Substitutions in a nanobody directed at ribosomal protein bS20

The target is small ribosomal subunit protein bS20 from Enterobacterales.

Target sequence: MKSSKKRIKQSEKLRRNNMRRKSMIKTFTKRVLSFLSNKDIEQAKYYFNRVQSILDRFSQKNVIHRNKASRKKSRLSKKINQISKLL

Starting nanobody, the binder (numbered sequentially, not by an antibody scheme): QVQLVESGGGLVQAGDSLRLSCAASGRTGIFYLMGWFRQAPGKERERVASINLSGSKTDYADSVKGRFTISRDNAKRTLYLQMNTLKPEDTAVYYCAAADGDLNLYWGQGTQVTVSS

Predicted complex (target, then binder):
Amino acid sequence: MKSSKKRIKQSEKLRRNNMRRKSMIKTFTKRVLSFLSNKDIEQAKYYFNRVQSILDRFSQKNVIHRNKASRKKSRLSKKINQISKLL
Amino acid sequence: QVQLVESGGGLVQAGDSLRLSCAASGRTGIFYLMGWFRQAPGKERERVASINLSGSKTDYADSVKGRFTISRDNAKRTLYLQMNTLKPEDTAVYYCAAADGDLNLYWGQGTQVTVSS
């Protein structure tokens, strides 16, 4: 009877982990914006790389998400490079 | 739809002053970074000045330090460039640029500044 009780616990654990990762992406994105608004490009790049790393790990669980993650990474990198010219 | 519209360009003589304005039209969020760029004929576009959201951090090209002052009015969503002691080498099309909270970069259409000797 390894059954529905075990599946429910595993589902709840996965849900909590995904919510934690979404929260980290949100927090680190806010930090990128804060550092850009203070013209601190080095710290902005650091948290930008952290967001990209989290996106990469999240996408490795799904091929469709992997293609989406790659496009998001490329677009995000292009944006930060263009914005760095304002610094 | 966001548009940046520059104004205040014109023909002036060396030593004169001009004030450029850049007004954002459309409903947008906050512009976290704003700046002025310029492009003279046959040259690449260069950054002239930039300013962060609060106005506490600015940066200037060496060629304009001490002569130009960037400022912004966040309530009016307007960026300014005060250009003093203008020189013929300041002749260029001046462009406004702004970055929003989604890291989108917007450009204005440009305003011509011509400084005669």
């Amino acid at each position: 009877m390894k059954s529905s009780k075990k599946r429910i616990k595993q589902s709840e654990k996965l849900r909590r982990n995904n919510m934690r990762r979404k929260s980290m992406i949100k927090t680190f994105t806010k930090r990128v914006l804060s550092f850009l608004s203070n013209k601190d490009i080095e710290q902005a790049k650091y948290y930008f790389n952290r967001v990209q790393s989290i996106l990469d790990r999240f996408s490795q669980k799904n091929v469709i998400h992997r293609n989406k993650a790659s496009r998001k990474k490329s677009r995000l990198s292009k944006k930060i490079n263009q914005i760095s010219k304002l610094l | 739809q966001v548009q940046l519209v520059e104004s205040g360009g014109g023909l002036v003589q060396a030593g004169d002053s001009l004030r450029l304005s850049c007004a954002a039209s459309g409903r947008t969020g906050i512009f976290y970074l704003m700046g002025w760029f310029r492009q003279a004929p046959g040259k690449e576009r260069e950054r002239v000045a930039s300013i962060n959201l609060s106005g506490s951090k600015t940066d200037y090209a060496d060629s304009v330090k001490g002569r130009f002052t960037i400022s912004r009015d966040n309530a009016k969503r307007t960026l300014y460039l005060q250009m003093n002691t203008l020189k013929p080498e300041d002749t260029a099309v001046y462009y406004c640029a702004a970055a929003d909270g989604d890291l989108n970069l917007y450009w204005g259409q440009g305003t011509q500044v011509t400084v005669s000797s």

All structures and binding outcomes here are computed predictions, not measurements.

The first round introduces p.Gly101Trp in the binder's CDR3, where glycine grazes target Leu33. With this substitution in place, the binder is predicted to hold the target more loosely. No reliable bound arrangement emerges, which suggests that there is too little room for an indole ring.

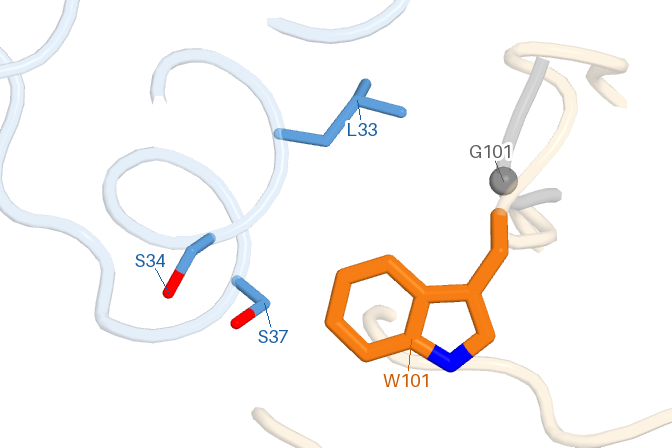
Binder p.Gly101Trp near target Leu33, Ser34 and Ser37, with the old side chain in gray, the new one in orange and target residues in blue. Each close-up shows one of several predicted models, with close polar atoms joined by dashes; the text follows the consensus of the predictions, so the two can differ.

Round 2 tests p.Asn104Arg in CDR3, replacing an asparagine that lightly brushes target Lys79. Modelled binding holds steady, and the starting design is kept. The arginine finds no lasting partner, and binder Leu103 loses its contact with Lys79. Position 104 appears to contribute little here.

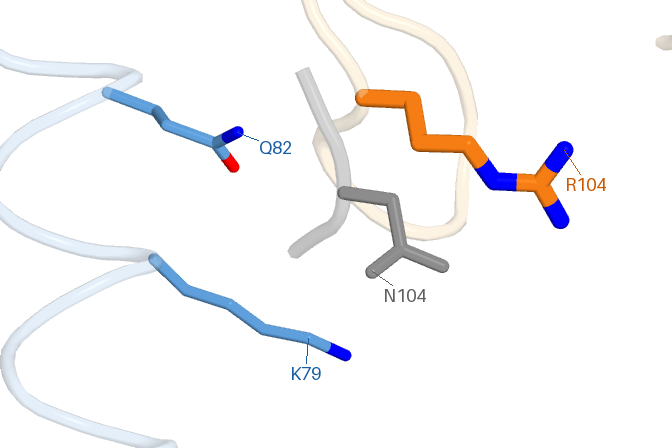
Binder p.Asn104Arg with target Lys79 and Gln82.

Round 3 makes p.Asn52Tyr in CDR2, where asparagine rests against target Lys39. Carrying tyrosine, the binder is expected to bind worse than the starting design. Its placement on the target becomes uncertain, possibly because the ring crowds the target loop around Lys39.

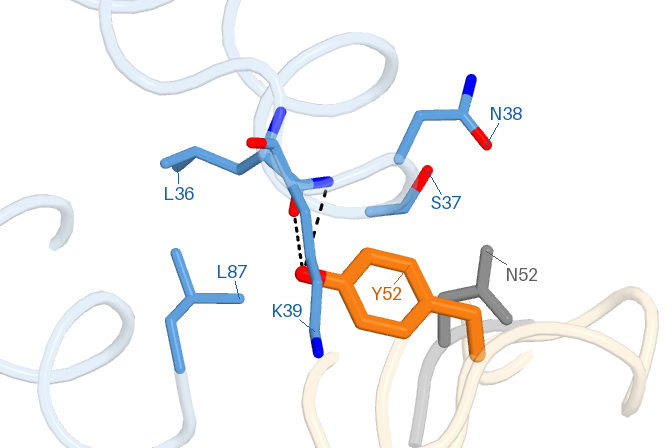
Binder p.Asn52Tyr with target Leu36, Ser37, Asn38, Lys39 and Leu87.

In round 4, p.Lys57Pro replaces another CDR2 residue lying against target Lys39. The variant is predicted to bind much as before and is not retained. Proline makes no persistent contact, and the binder shifts. Its Tyr32 moves from target Ser37 to target Leu33, and its Arg47 leaves the like charge of Lys39 and packs against target Leu87. Lys39 trades a hydrogen bond with binder Ser50 for one with the backbone of binder Thr58. These gains and losses may cancel.

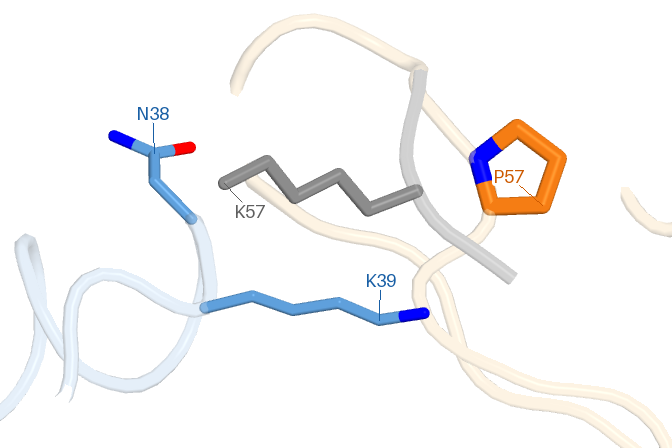
Binder p.Lys57Pro with target Asn38 and Lys39.

Round 5 tests p.Ala99Lys in CDR3, where alanine just reaches target Ile83 and Leu86. Binding drops sharply in the model. No dependable complex is obtained, probably because a long, charged side chain is poorly accommodated against these hydrophobic residues.

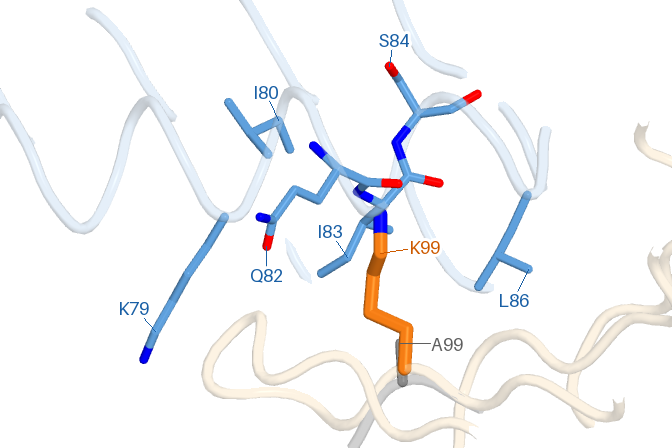
Binder p.Ala99Lys, overlaid on the earlier pose, with target Lys79, Ile80, Gln82, Ile83, Ser84 and Leu86.

Round 6 returns to the glycine beside target Leu33 with p.Gly101Thr. Carrying threonine, the binder is predicted to bind like the starting design, which is kept. Threonine forms no stable contact, although binder Asp59 now meets target Lys39. A small side chain seems to be tolerated without adding anything.

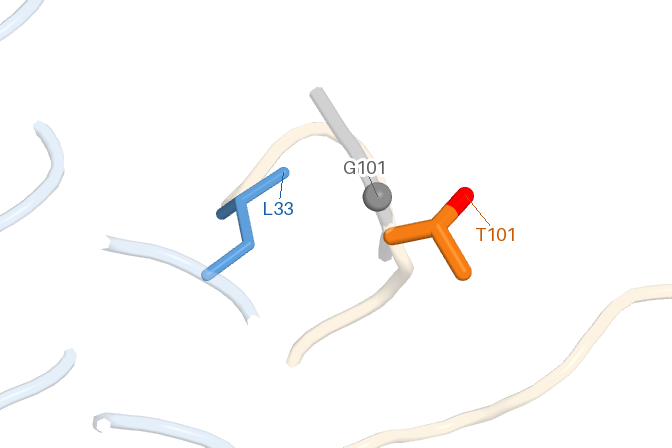
Binder p.Gly101Thr with target Leu33.

Round 7 applies p.Gly101Phe to the same glycine, at the edge of target Leu33. With it in place, predicted binding is looser. As with tryptophan, the complex is poorly defined. Taken together, the variants suggest that this position accepts a small residue but not an aromatic ring.

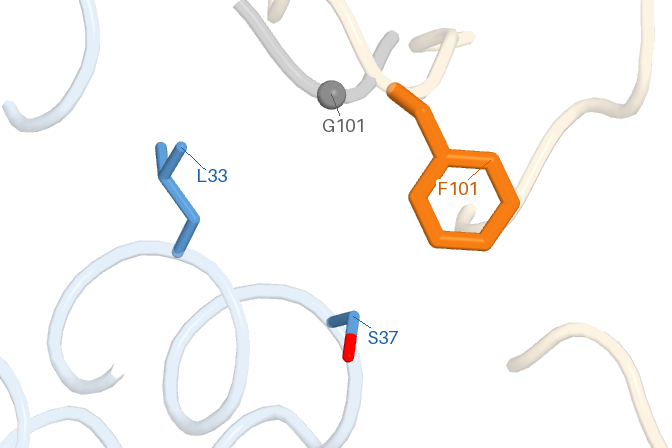
Binder p.Gly101Phe with target Leu33 and Ser37.

Round 8 tests p.Thr58Gln at a CDR2 position with no consistent target contact. Modelled binding is essentially unchanged, and the substitution is set aside. Glutamine does not engage the target either, which likely explains the indifference.

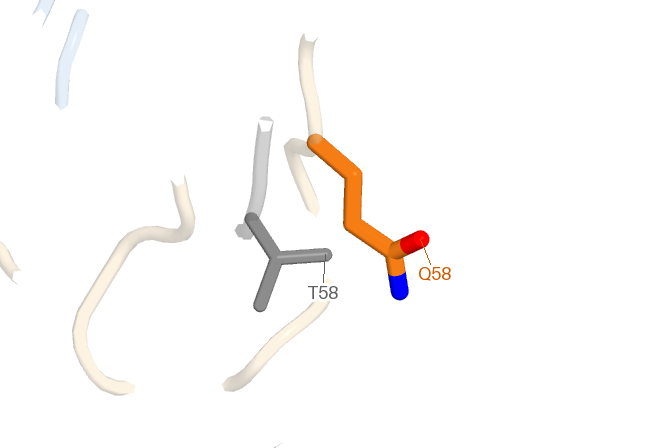
Binder p.Thr58Gln, with no target residue near enough to draw.

Round 9 combines p.Tyr32Val in CDR1 with p.Leu103Tyr and p.Asn104Glu in CDR3. Beforehand, Tyr32 lies against target Ser37, Leu103 against target Leu33, Leu36, Lys79 and Ile83, and Asn104 skims Lys79. Carrying all three, the binder is predicted to bind better, and it becomes the best design so far.

Val32 keeps the Ser37 contact, Tyr103 packs against target Leu33 and Ile83, and Glu104 still only skims Lys79. Binder Asn52 no longer rests on target Lys39. An acid near Lys79 could be favorable, but the contacts do not account for the gain, and no single substitution can be credited.

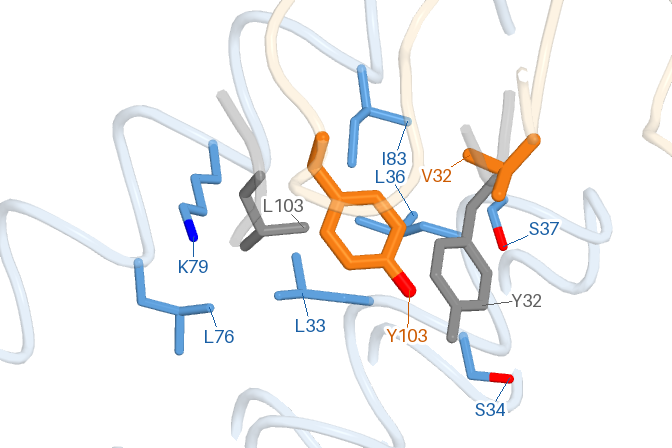
Binder p.Leu103Tyr and p.Tyr32Val with target Leu33, Ser34, Leu36, Ser37, Leu76, Lys79 and Ile83.

Round 10 adds p.Leu33Asp in CDR1 and p.Tyr103Met and p.Leu105Val in CDR3. Binder Leu33 contacts target Lys39 and Leu86, Tyr103 contacts target Leu33 and Ile83, and Leu105 contacts target Gln82 and Leu86. With these changes, the binder is expected to bind far more loosely than the best design so far. It has no well-defined position on the target. A charge beside Leu86 and reduced hydrophobic coverage are plausible causes that this round cannot separate.

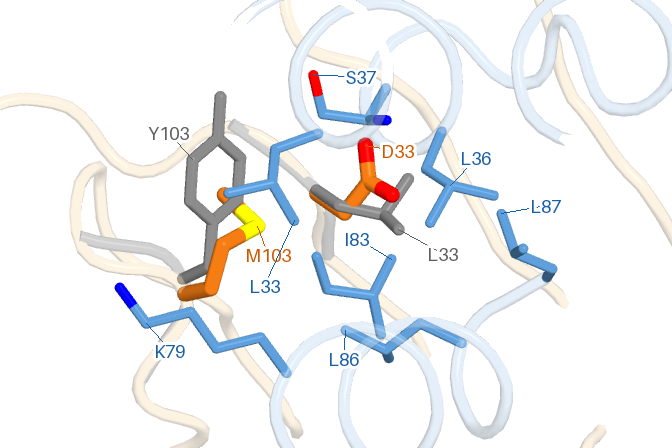
Binder p.Tyr103Met and p.Leu33Asp, overlaid on the earlier pose, with target Leu33, Leu36, Ser37, Lys79, Ile83, Leu86 and Leu87.

Round 11 tests p.Val32Thr, p.Ser50His and p.Leu105Asp together. Val32 touches target Ser37, Ser50 in CDR2 hydrogen-bonds to target Lys39 and the Leu86 backbone, and Leu105 covers target Gln82 and Leu86. Predicted binding falls steeply. No convincing complex forms. Histidine may be too large for the serine's hydrogen bonds, and aspartate would place a charge against Leu86, but the individual effects are unknown.

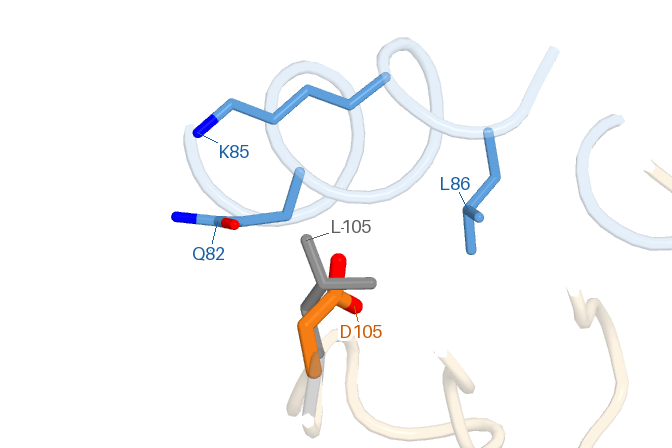
Binder p.Leu105Asp, overlaid on the earlier pose, with target Gln82, Lys85 and Leu86.

Round 12 makes p.Asp59Val in CDR2, where aspartate forms a salt bridge with target Lys39. Carrying valine, the binder is predicted to bind worse than the best design so far. The bound arrangement is unresolved. Valine cannot pair with lysine, so loss of the salt bridge is the likely cause.

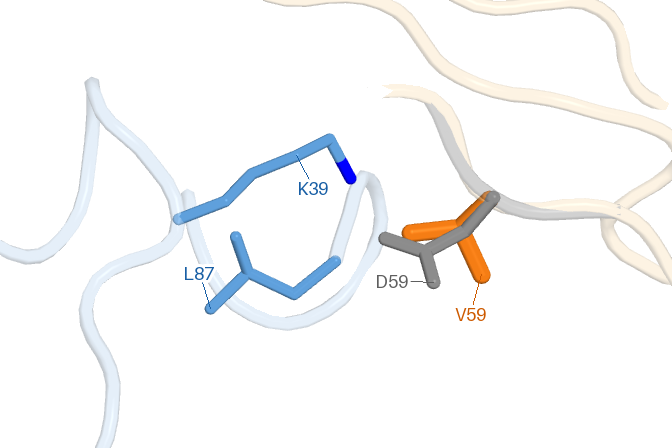
Binder p.Asp59Val, overlaid on the earlier pose, with target Lys39 and Leu87.

In round 13, p.Gly35Leu replaces a CDR1 glycine in marginal contact with target Leu86. With leucine in place, the binder is expected to bind much more loosely. The model yields no trustworthy placement, suggesting that the gap beside Leu86 is too narrow for this side chain.

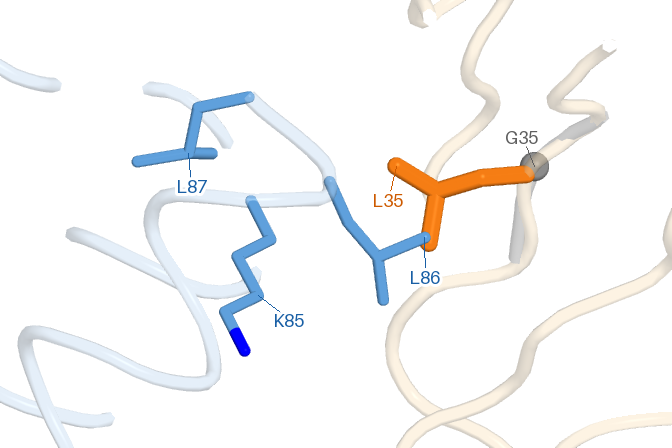
Binder p.Gly35Leu, overlaid on the earlier pose, with target Lys85, Leu86 and Leu87.

Round 14 tests p.Lys57Leu. In the best design so far, this lysine lies along target Lys39 and forms a salt bridge with target Asp40. Binding drops in the model. Leucine settles against target Asn38 instead, binder Asn52 loses a hydrogen bond to Asn38, and binder Val32 leaves target Ser37. New contacts from binder Leu33 to target Leu87, Arg47 to target Leu86, and Tyr103 to the target Leu33 backbone apparently do not compensate. The lost salt bridge may explain the contrast with proline, which was tolerated in a design lacking that bridge.

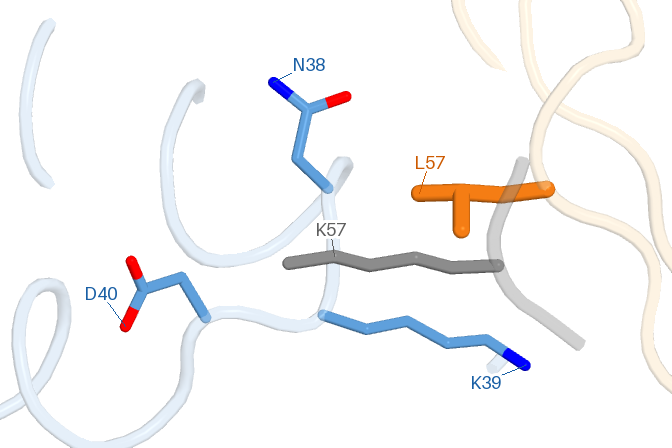
Binder p.Lys57Leu with target Asn38, Lys39 and Asp40.

Round 15 introduces p.Ala99Leu in CDR3, where alanine now makes only glancing contact with target Leu86. Carrying leucine, the binder is predicted to bind better, and it becomes the best design so far. Leu99 packs against target Ile83, and binder Tyr103 gains contact with target Ser37. Given the earlier result with lysine, the site seems to have room for a larger side chain provided it is nonpolar.

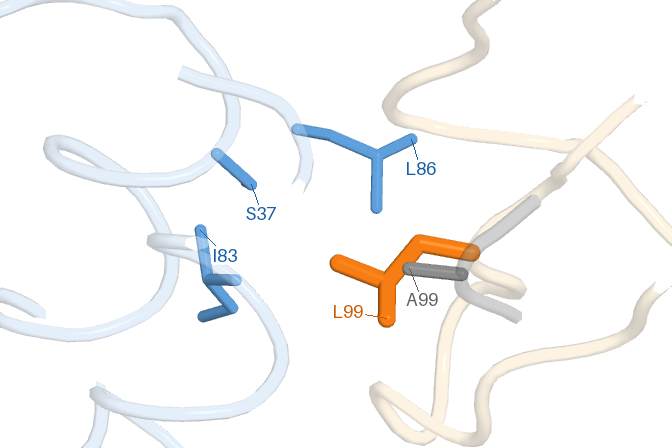
Binder p.Ala99Leu with target Ser37, Ile83 and Leu86.

Round 16 makes p.Leu33Tyr in CDR1, where the binder's leucine sits against target Lys39 and Leu86. With tyrosine in place, predicted binding is far looser. No credible bound position is found. Both this variant and the one containing aspartate here fare badly, consistent with a snug site suited to an aliphatic side chain.

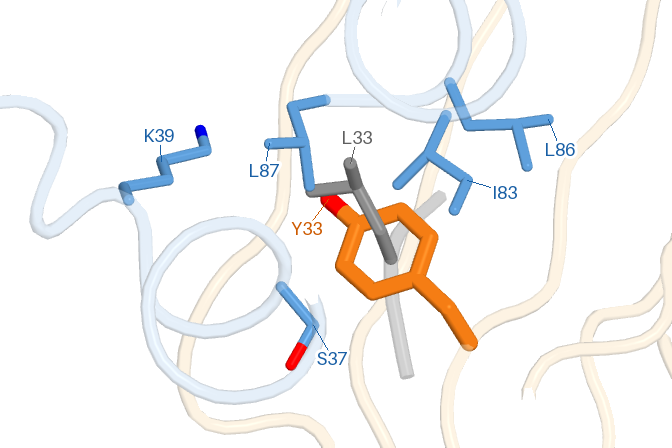
Binder p.Leu33Tyr with target Ser37, Lys39, Ile83, Leu86 and Leu87.

Round 17 tests p.Leu53Met at a CDR2 residue that makes no regular contact with the target. Modelled binding holds steady, and leucine is retained. Methionine also stays clear of the target, so the position probably lies outside the interface.

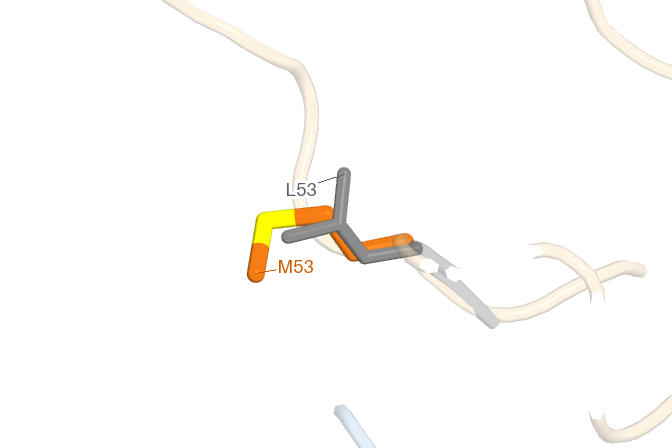
Binder p.Leu53Met, with no target residue within drawing range.

Round 18 applies p.Gly35Ala to the CDR1 glycine that grazes target Leu86. Carrying alanine, the binder is predicted to bind better than the best design so far, and the substitution is kept. Ala35 packs against Leu86, as does binder Arg47. Binder Ser50 gains a hydrogen bond to the target Leu87 backbone, and binder Leu33 exchanges target Lys39 for Leu87. A methyl group appears to fill a gap that leucine overfills.

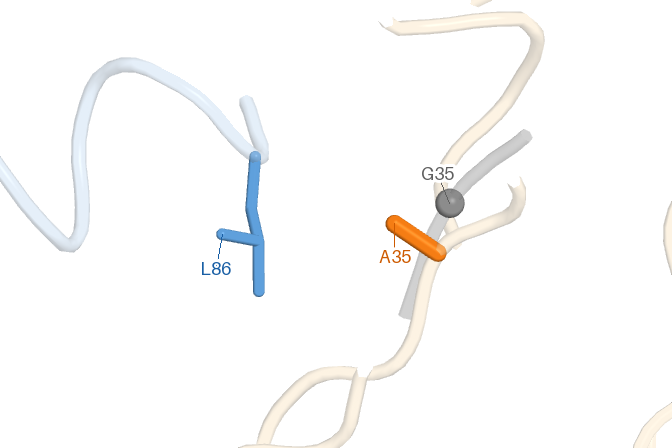
Binder p.Gly35Ala with target Leu86.

The best design overall carries p.Tyr32Val, p.Gly35Ala, p.Ala99Leu, p.Leu103Tyr and p.Asn104Glu. It is predicted to bind far better than the starting nanobody, with moderate confidence in the modelled interface.

Final sequence: QVQLVESGGGLVQAGDSLRLSCAASGRTGIFVLMAWFRQAPGKERERVASINLSGSKTDYADSVKGRFTISRDNAKRTLYLQMNTLKPEDTAVYYCAALDGDYELYWGQGTQVTVSS

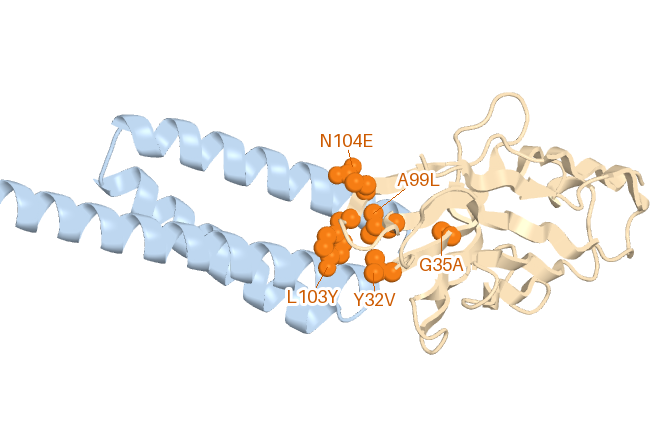
The whole final complex, with the target in pale blue, the binder in pale orange and side chains that differ from the start as orange spheres.

The predictions favor close, largely nonpolar packing around target Ile83 and Leu86. Binder Leu33, Ala35, Phe37 and Leu105 surround Leu86, while Leu99 meets Ile83. Size matters, with alanine preferred at binder position 35 and leucine at 33 and 99. On the neighboring target helix, binder Val32 touches Ser37, and Tyr103 lies against target Leu33 and Ser34, hydrogen-bonding to the Ser34 backbone. The separate value of these two binder residues is not established.

At the target's loop and chain end, the predictions favor polar partners. Binder Asp59 pairs with target Lys39, Lys57 pairs with target Asp40, and Asn52 hydrogen-bonds to target Asn38. The small binder Ser50 hydrogen-bonds to Lys39 and to the backbone of target Leu86 and Leu87, and binder Arg47 also bonds to the Leu87 backbone. Binder positions 53, 58 and 104 tolerate the changes tested. The models argue against aromatic rings at binder positions 33, 52 and 101, bulk at 35, charge against the Ile83 and Leu86 patch, and hydrophobic replacements for either salt-bridging residue.